Mutational analysis of a minibinder against a Dorea DUF3846 domain-containing protein

Target, a DUF3846 domain-containing protein from Dorea: MKTLKITTNNEILIVDVDLNDYKSIKKELGGYAESVLTGVMHEYFKTSVLMLVDEEGLIKNLPINVVASHFYGYQIHGQVIAGDVIFAISLGENMTGFGERDSEQWMDKMLRDFPVLRRSRSNDSK

Starting binder, 66 residues: SEERRESLLRSIRDITEKIESLTEELKEMEERGDDSEEAKEDREDIKHFAKSLKRVKKALEELEAQ

Predicted complex (target, then binder):
């Protein structure tokens, strides 16, 4: 399933991940994932979008992800996200991706909204 | 608090389902004699999720003790 990834190098790209298989998510992130849903994300996406993050990113001393930290709510509580992140849509007990078309639309919007971001080549990001 | 309680219960369910799926996968590997790197990863994943389950259950106990 196609969806969006943002790396700690501020690259945004479309990735193909099986969002119903934790092993596929773990491979893409490099660690065990936890899901994050915040008011900042709800305001931005207007729907049930989750951010999947490495649950041990801070313990592993992964680089800070500036855009992910914004979606987490850094401007409110001062806490950060470390590591790459993937976006998903919550379907109750399951998750899905944006799909290729909606991933491109969100990527274009995020590139405008977050000038720090750069479009990546497809990917071997890790 | 009720929102946090529901989130913790959902996490318990999700983690338990992952452990059950891994346990079944590992049982099938062992029945066919598969002692691969994949089997080792599944055992490590089960250990990890067991620790996570302990933490979430403890957080729920602490919430309910308030």

The target site comprises strand residues including Ser35, Leu50, Leu52, Ser90 and Met95, helical residues including Tyr22, Lys23 and Lys26, and loops bearing Tyr32, Leu37 and Glu55. All structures and outcomes here come from computational prediction, not measurement. Each mutant alters the current lead, the best binder up to that point.

The first mutant combines p.Arg10Glu and p.Lys18Trp in helix 1 with p.Glu44Lys in helix 2. The starting binder has no reliable placement, so the original contacts are unknown. This binder is a stronger predicted hit and becomes the current lead. Trp18 rests against target Tyr22, Ile25, Ala33 and Leu52, while Glu10 meets target Leu37 and Leu50 and hydrogen-bonds to Ser90. Lys44 only grazes target Tyr32. The indole plausibly anchors the helix in a hydrophobic patch, although its effect is not isolated.

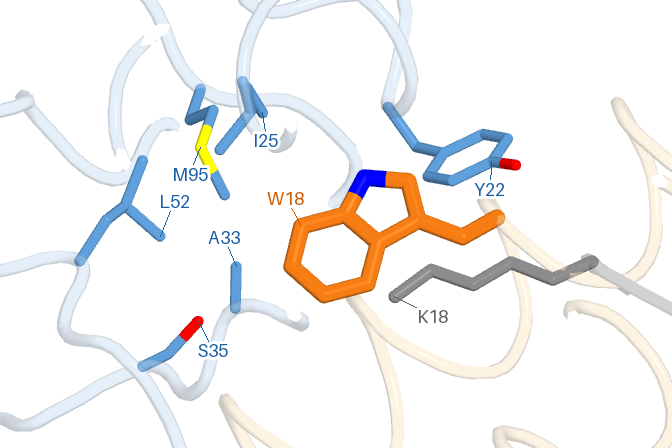
p.Lys18Trp near target Tyr22, Ile25, Ala33 and Leu52, with the old side chain gray, the new one orange and target residues blue. Only one of the repeated predictions is pictured each time, with dashes for its possible hydrogen bonds; the text counts only contacts that most of the models share.

Mutations p.Ser11Leu and p.Ser52Met replace serines that hydrogen-bond to the target's Ser35 backbone and Glu55, respectively. Owing to this pair, the modelled complex weakens greatly. No dependable binding mode remains, perhaps because larger, nonpolar side chains crowd these polar contacts.

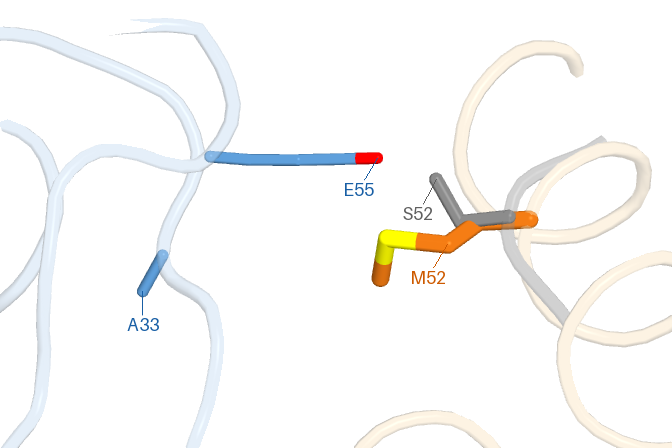
p.Ser52Met overlaid on the earlier pose, near target Ala33 and Glu55.

Mutations p.Glu25Gln and p.Arg55Lys alter residues that form salt bridges with target Lys23 and Glu55, respectively. With both in place, predicted binding falls, and the binder's position becomes uncertain. Glutamine lacks the charge and lysine has less reach than arginine, so either could contribute.

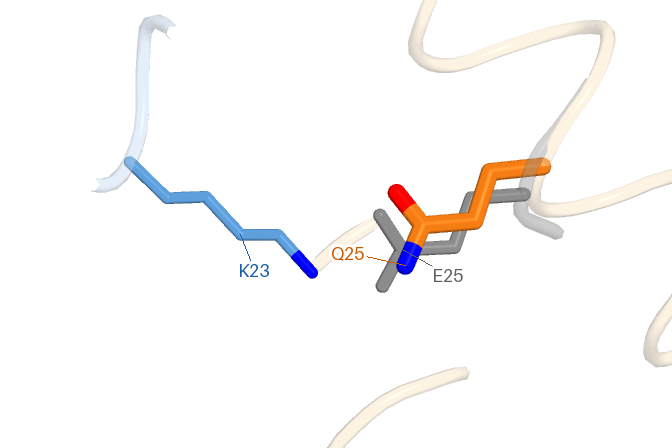
p.Glu25Gln beside target Lys23.

Near the start of helix 1, p.Glu3Met replaces a glutamate that touches target Gly39 and hydrogen-bonds to its backbone. Introducing it raises predicted affinity, and the mutation is retained. Met3 lies across target Leu37, Thr38, Gly39 and His42, suggesting that broader packing by a flexible, nonpolar chain outweighs the hydrogen bond.

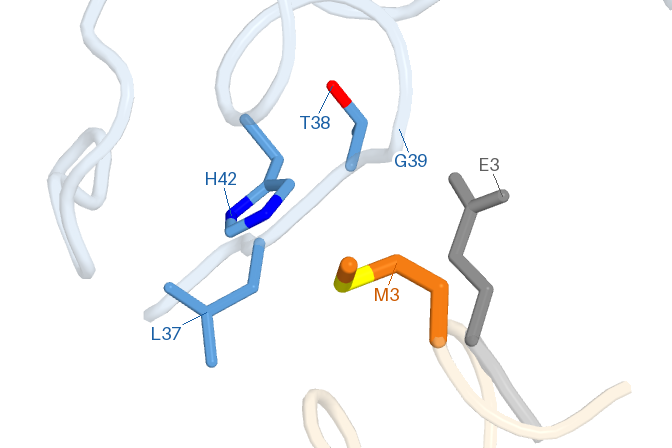
p.Glu3Met with target Leu37, Thr38, Gly39 and His42.

The next mutant carries p.Arg13Lys, p.Glu17Ile and p.Glu41Thr. Arg13 hydrogen-bonds to the target's Gly92 backbone, Glu17 brushes target Glu93, and Glu41 pairs with target Lys26. This binder is a stronger predicted hit and replaces the current lead. Lys13 keeps the backbone bond and adds one to target Ser90, Ile17 packs against target Glu93, and Thr41 gives up the salt bridge. Removing an acid beside another acid may help, but the contributions cannot be separated.

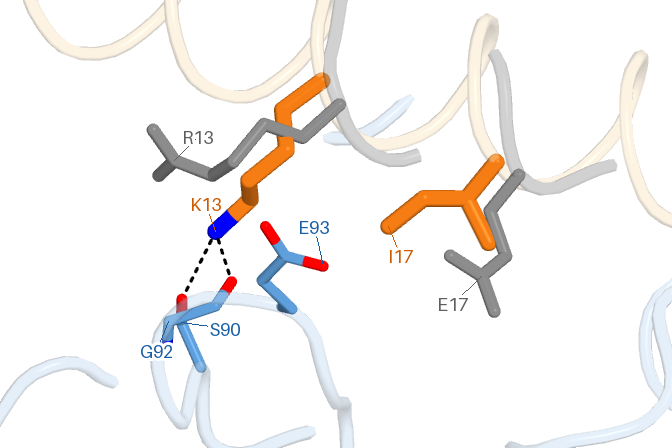
p.Arg13Lys and p.Glu17Ile with target Ser90, Gly92 and Glu93.

Mutations p.Glu6Leu and p.Asp14Val replace a glutamate that skims target Leu37 and an aspartate that hydrogen-bonds to target Ser35 and touches Met95. Owing to these changes, the modelled complex strengthens, and both are carried forward. Leu6 rests on target Leu37, and Val14 on target Ser35 and Met95, probably sparing the cost of burying charge. Ile17 now also reaches target Asn20 and Asn94, and Ser11 switches to the side chain of target Ser35. Ser52 and Arg55 lose their bonds to target Glu55, which therefore seem dispensable.

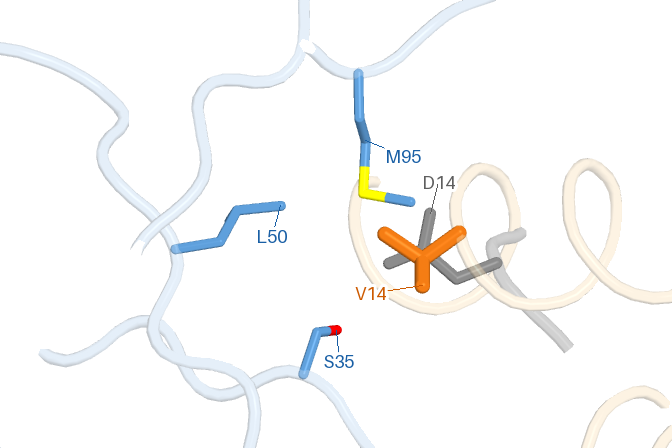
p.Asp14Val with target Ser35, Leu50 and Met95.

Another mutant combines p.Glu10Asp, p.Leu22Asp and p.Glu25Leu. Glu10 contacts target Leu50 and Ser90, Leu22 lies against target Tyr22, and Glu25 pairs with target Lys23. With these in place, predicted binding falls sharply, and no credible complex emerges. A shorter reach at position 10, a charge beside an aromatic ring and a lost salt bridge are all possible causes.

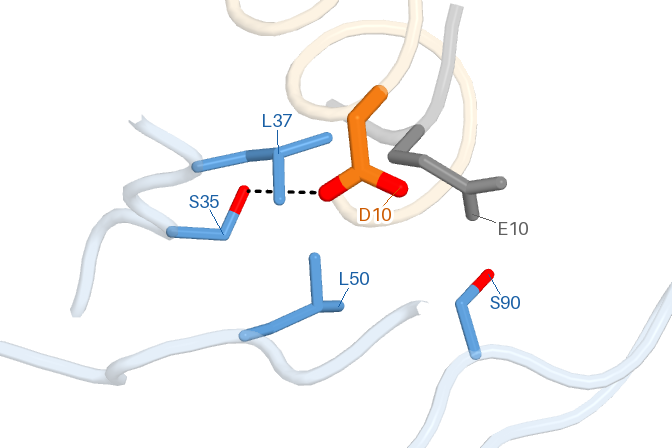
p.Glu10Asp with target Ser35, Leu37, Leu50 and Ser90.

Mutation p.Ser7Asp changes a serine that hydrogen-bonds to the target's Leu37 backbone. Introducing it leaves predicted affinity about the same, and the current lead stays. Asp7 preserves the bond and packs against that leucine, while Ser21 gains a bond to the target's Tyr22 backbone. These added contacts bring no evident benefit.

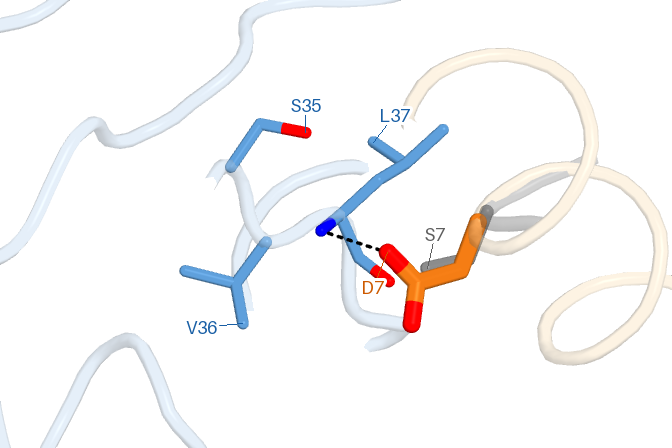
p.Ser7Asp with target Ser35, Val36 and Leu37.

In helix 2, p.Asp42Leu and p.His48Asp replace an aspartate paired with target Lys23 and a histidine that touches target Tyr32 and hydrogen-bonds to Glu55. This binder is a far weaker predicted hit than the current lead. It docks differently, with Leu42 against target Arg101 and Asp48 against target Met1. Losing a salt bridge and placing an acid near target Glu55 may disfavor the original arrangement.

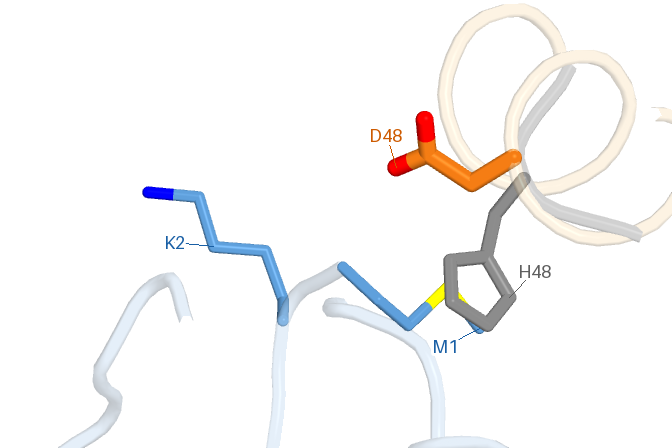
p.His48Asp near target Met1 and Lys2, with the old binder overlaid on the new pose.

Mutations p.Ile17Glu and p.Trp18Lys restore the starting residues. Ile17 contacts target Asn20 and Glu93 through Met95, while Trp18 occupies the patch around target Ile25 and hydrogen-bonds to the Leu19 backbone. Owing to these reversions, the modelled complex weakens greatly and has no well-defined geometry. An earlier lead docked with Glu17, so losing the indole is the likelier cause.

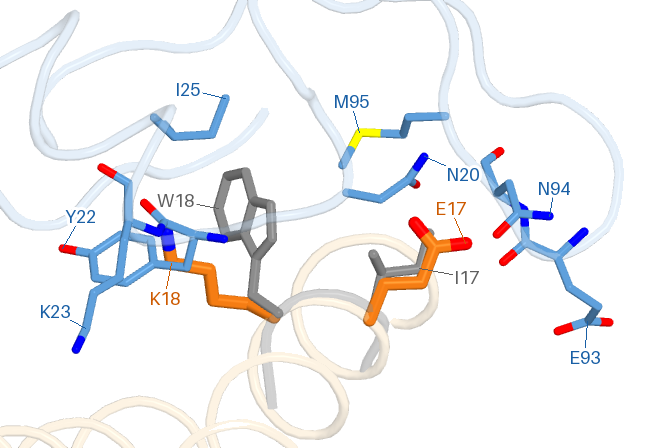
p.Trp18Lys and p.Ile17Glu overlaid on the earlier pose, near target Tyr22, Ile25, Glu93 and Met95.

The next mutant joins p.Trp18Leu, p.His48Glu and p.Phe49Ile. Trp18 and His48 make the contacts just described, and Phe49 sits against target Tyr22 and Tyr32. With all three in place, predicted binding falls steeply, and the binder cannot be placed reliably. Smaller aliphatic groups probably cover less surface than the rings, and Glu48 may repel target Glu55.

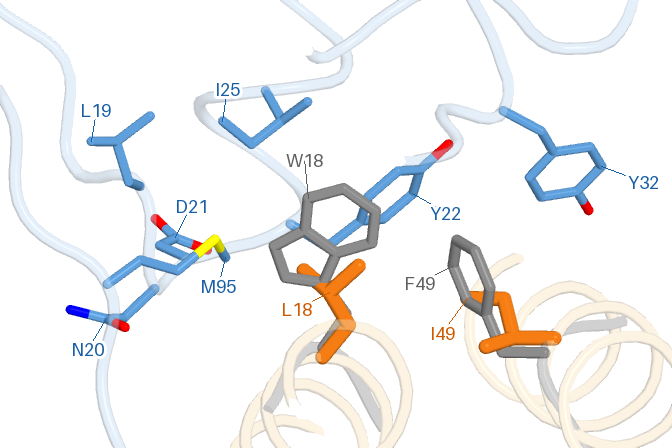
p.Trp18Leu and p.Phe49Ile overlaid on the earlier pose, near target Tyr22, Ile25 and Tyr32.

Mutations p.Met3His, p.Ile17Thr and p.Asp45Trp alter the packing at target Leu37 and Glu93, along with an aspartate that pairs with target Lys26 and hydrogen-bonds to Tyr32. Introducing them greatly lowers predicted affinity. No convincing pose is found, possibly because two nonpolar contacts become more polar while a bulky ring crowds a polar site.

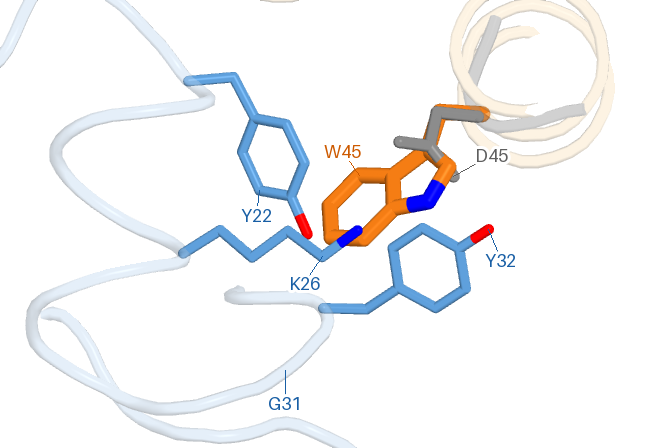
p.Asp45Trp overlaid on the earlier pose, near target Tyr22, Lys26 and Tyr32.

Mutation p.Ser21Ile replaces a serine hydrogen-bonded to target Asp21. This binder is a far weaker predicted hit than the current lead. Ile21 contacts target Asn20, which Ile17 no longer reaches, and the bonds from Ser11 to target Ser35 and from Trp18 to target Leu19 disappear. Despite new packing by Glu10 and Trp18, the branched side chain appears to shift the helix unfavorably.

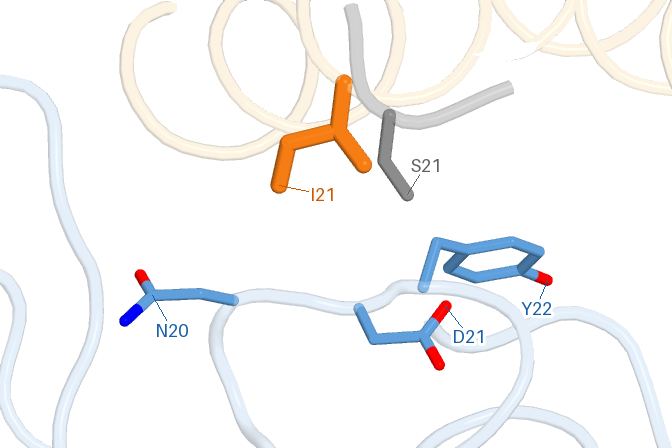
p.Ser21Ile with target Asn20, Asp21 and Tyr22.

Mutations p.Asp45Asn, p.Phe49Asp and p.Ser52Thr run along helix 2, where Asp45 engages target Lys26 and Tyr32, Phe49 meets target Tyr22 and Tyr32, and Ser52 scarcely reaches target Glu55. Owing to this set, the modelled complex weakens severely, leaving no trustworthy pose. A carboxylate in place of the phenyl ring is a plausible, though unisolated, cause.

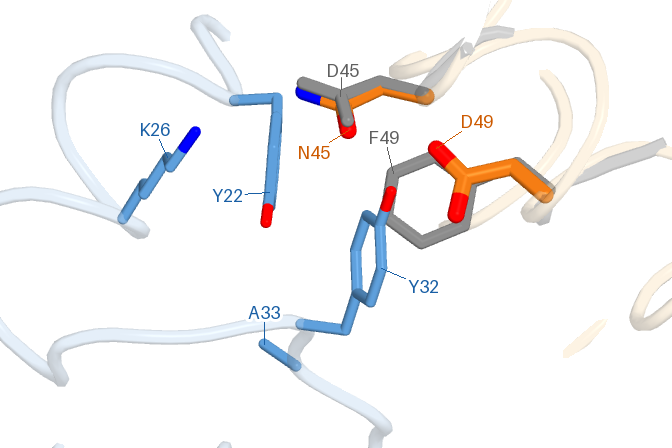
p.Asp45Asn and p.Phe49Asp overlaid on the earlier pose, near target Tyr22, Lys26 and Tyr32.

Tested alone, p.Glu25Leu removes a glutamate that pairs with target Lys23 but also lies near the like-charged target Asp21. With it in place, predicted binding falls sharply. Leu25 still touches the lysine but cannot form a salt bridge, and Ser11, Trp18 and Ser21 lose their hydrogen bonds to the target. The attraction seems to outweigh the nearby repulsion, consistent with both earlier mutants that neutralize this position.

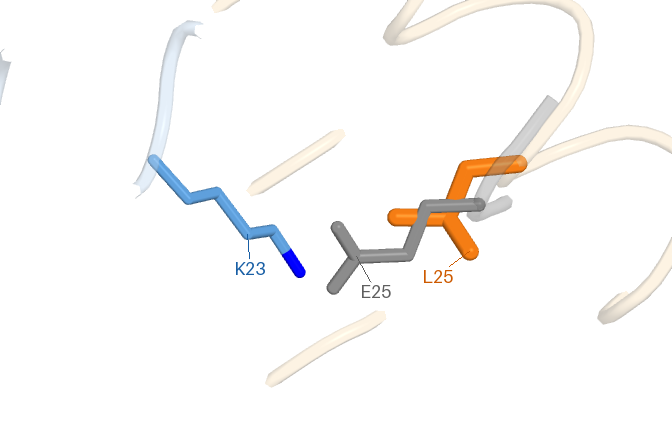
p.Glu25Leu beside target Lys23.

Another mutant carries p.Ser7Ala, p.Thr41Leu and p.Lys44Arg. Ser7 bonds to the target's Leu37 backbone, while Thr41 and Lys44 lightly touch target Lys26 and Tyr32, respectively. Introducing these keeps predicted affinity roughly level, and they are not adopted. Ala7 packs against target Leu37, Leu41 makes no persistent contact, and Arg44 remains peripheral. The Ser11 hydrogen bond and Asp45 salt bridge also lapse, suggesting that neither is essential.

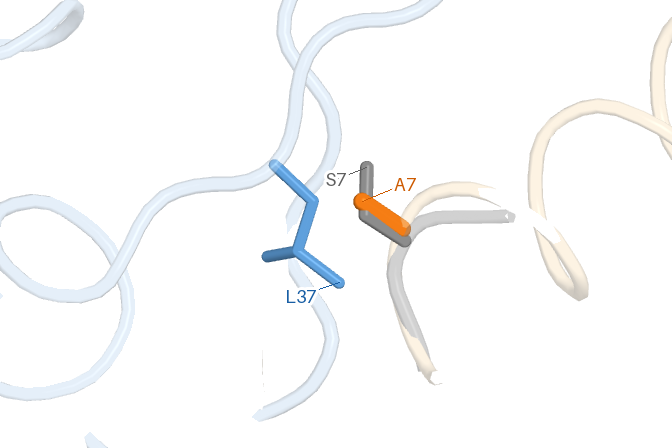
p.Ser7Ala beside target Leu37.

Mutations p.Met3Thr, p.Ile17Arg and p.Asp42Lys change the residues that contact target Leu37 and its neighbors, the target's Glu93 region and target Lys23, respectively. This binder is a far weaker predicted hit than the current lead. Thr3 reaches only target Thr38, Arg17 bonds to the target's Glu93 backbone, and Lys42 has no stable partner. Leu6 loses its packing, and Lys13 and Trp18 lose their bonds to target Ser90 and Leu19. Reduced nonpolar contact and the charge reversal probably both contribute.

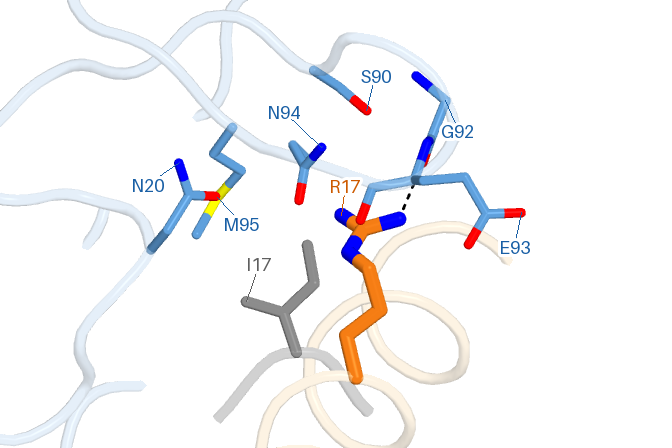
p.Ile17Arg with target Asn20, Glu93, Asn94 and Met95.

The best design overall carries p.Glu3Met, p.Glu6Leu, p.Arg10Glu, p.Arg13Lys, p.Asp14Val, p.Glu17Ile, p.Lys18Trp, p.Glu41Thr and p.Glu44Lys. It has a confidently modelled interface and is predicted to bind far better than the starting binder.

Final sequence: SEMRRLSLLESIKVITIWIESLTEELKEMEERGDDSEEAKTDRKDIKHFAKSLKRVKKALEELEAQ

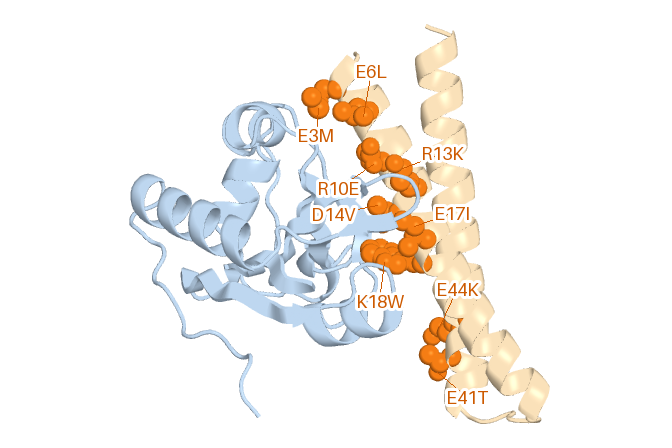
The final complex, with the target pale blue, the binder pale orange and side chains that differ from the start as orange spheres.

The predictions favor a nonpolar face on helix 1: Met3 and Leu6 near target Leu37, Val14 and Ile17 near target Met95, and Trp18 against target Tyr22, Ile25 and Leu52. Polar support comes from Glu10 and Lys13 at target Ser90, a small hydrogen-bonding residue at binder position 21, and an acid at position 25 facing target Lys23. On helix 2, they favor acids at positions 42 and 45 opposite the target's lysines, and rings at 48 and 49 against its tyrosines. Single mutations support the preferences at positions 3, 21 and 25, whereas the others rest on contacts and combined changes. Binder positions 7, 41 and 44 appear tolerant. The predictions disfavor bulk at position 21, loss of the acids facing target Lys23, and combinations that shrink the central nonpolar side chains or replace them with charged ones.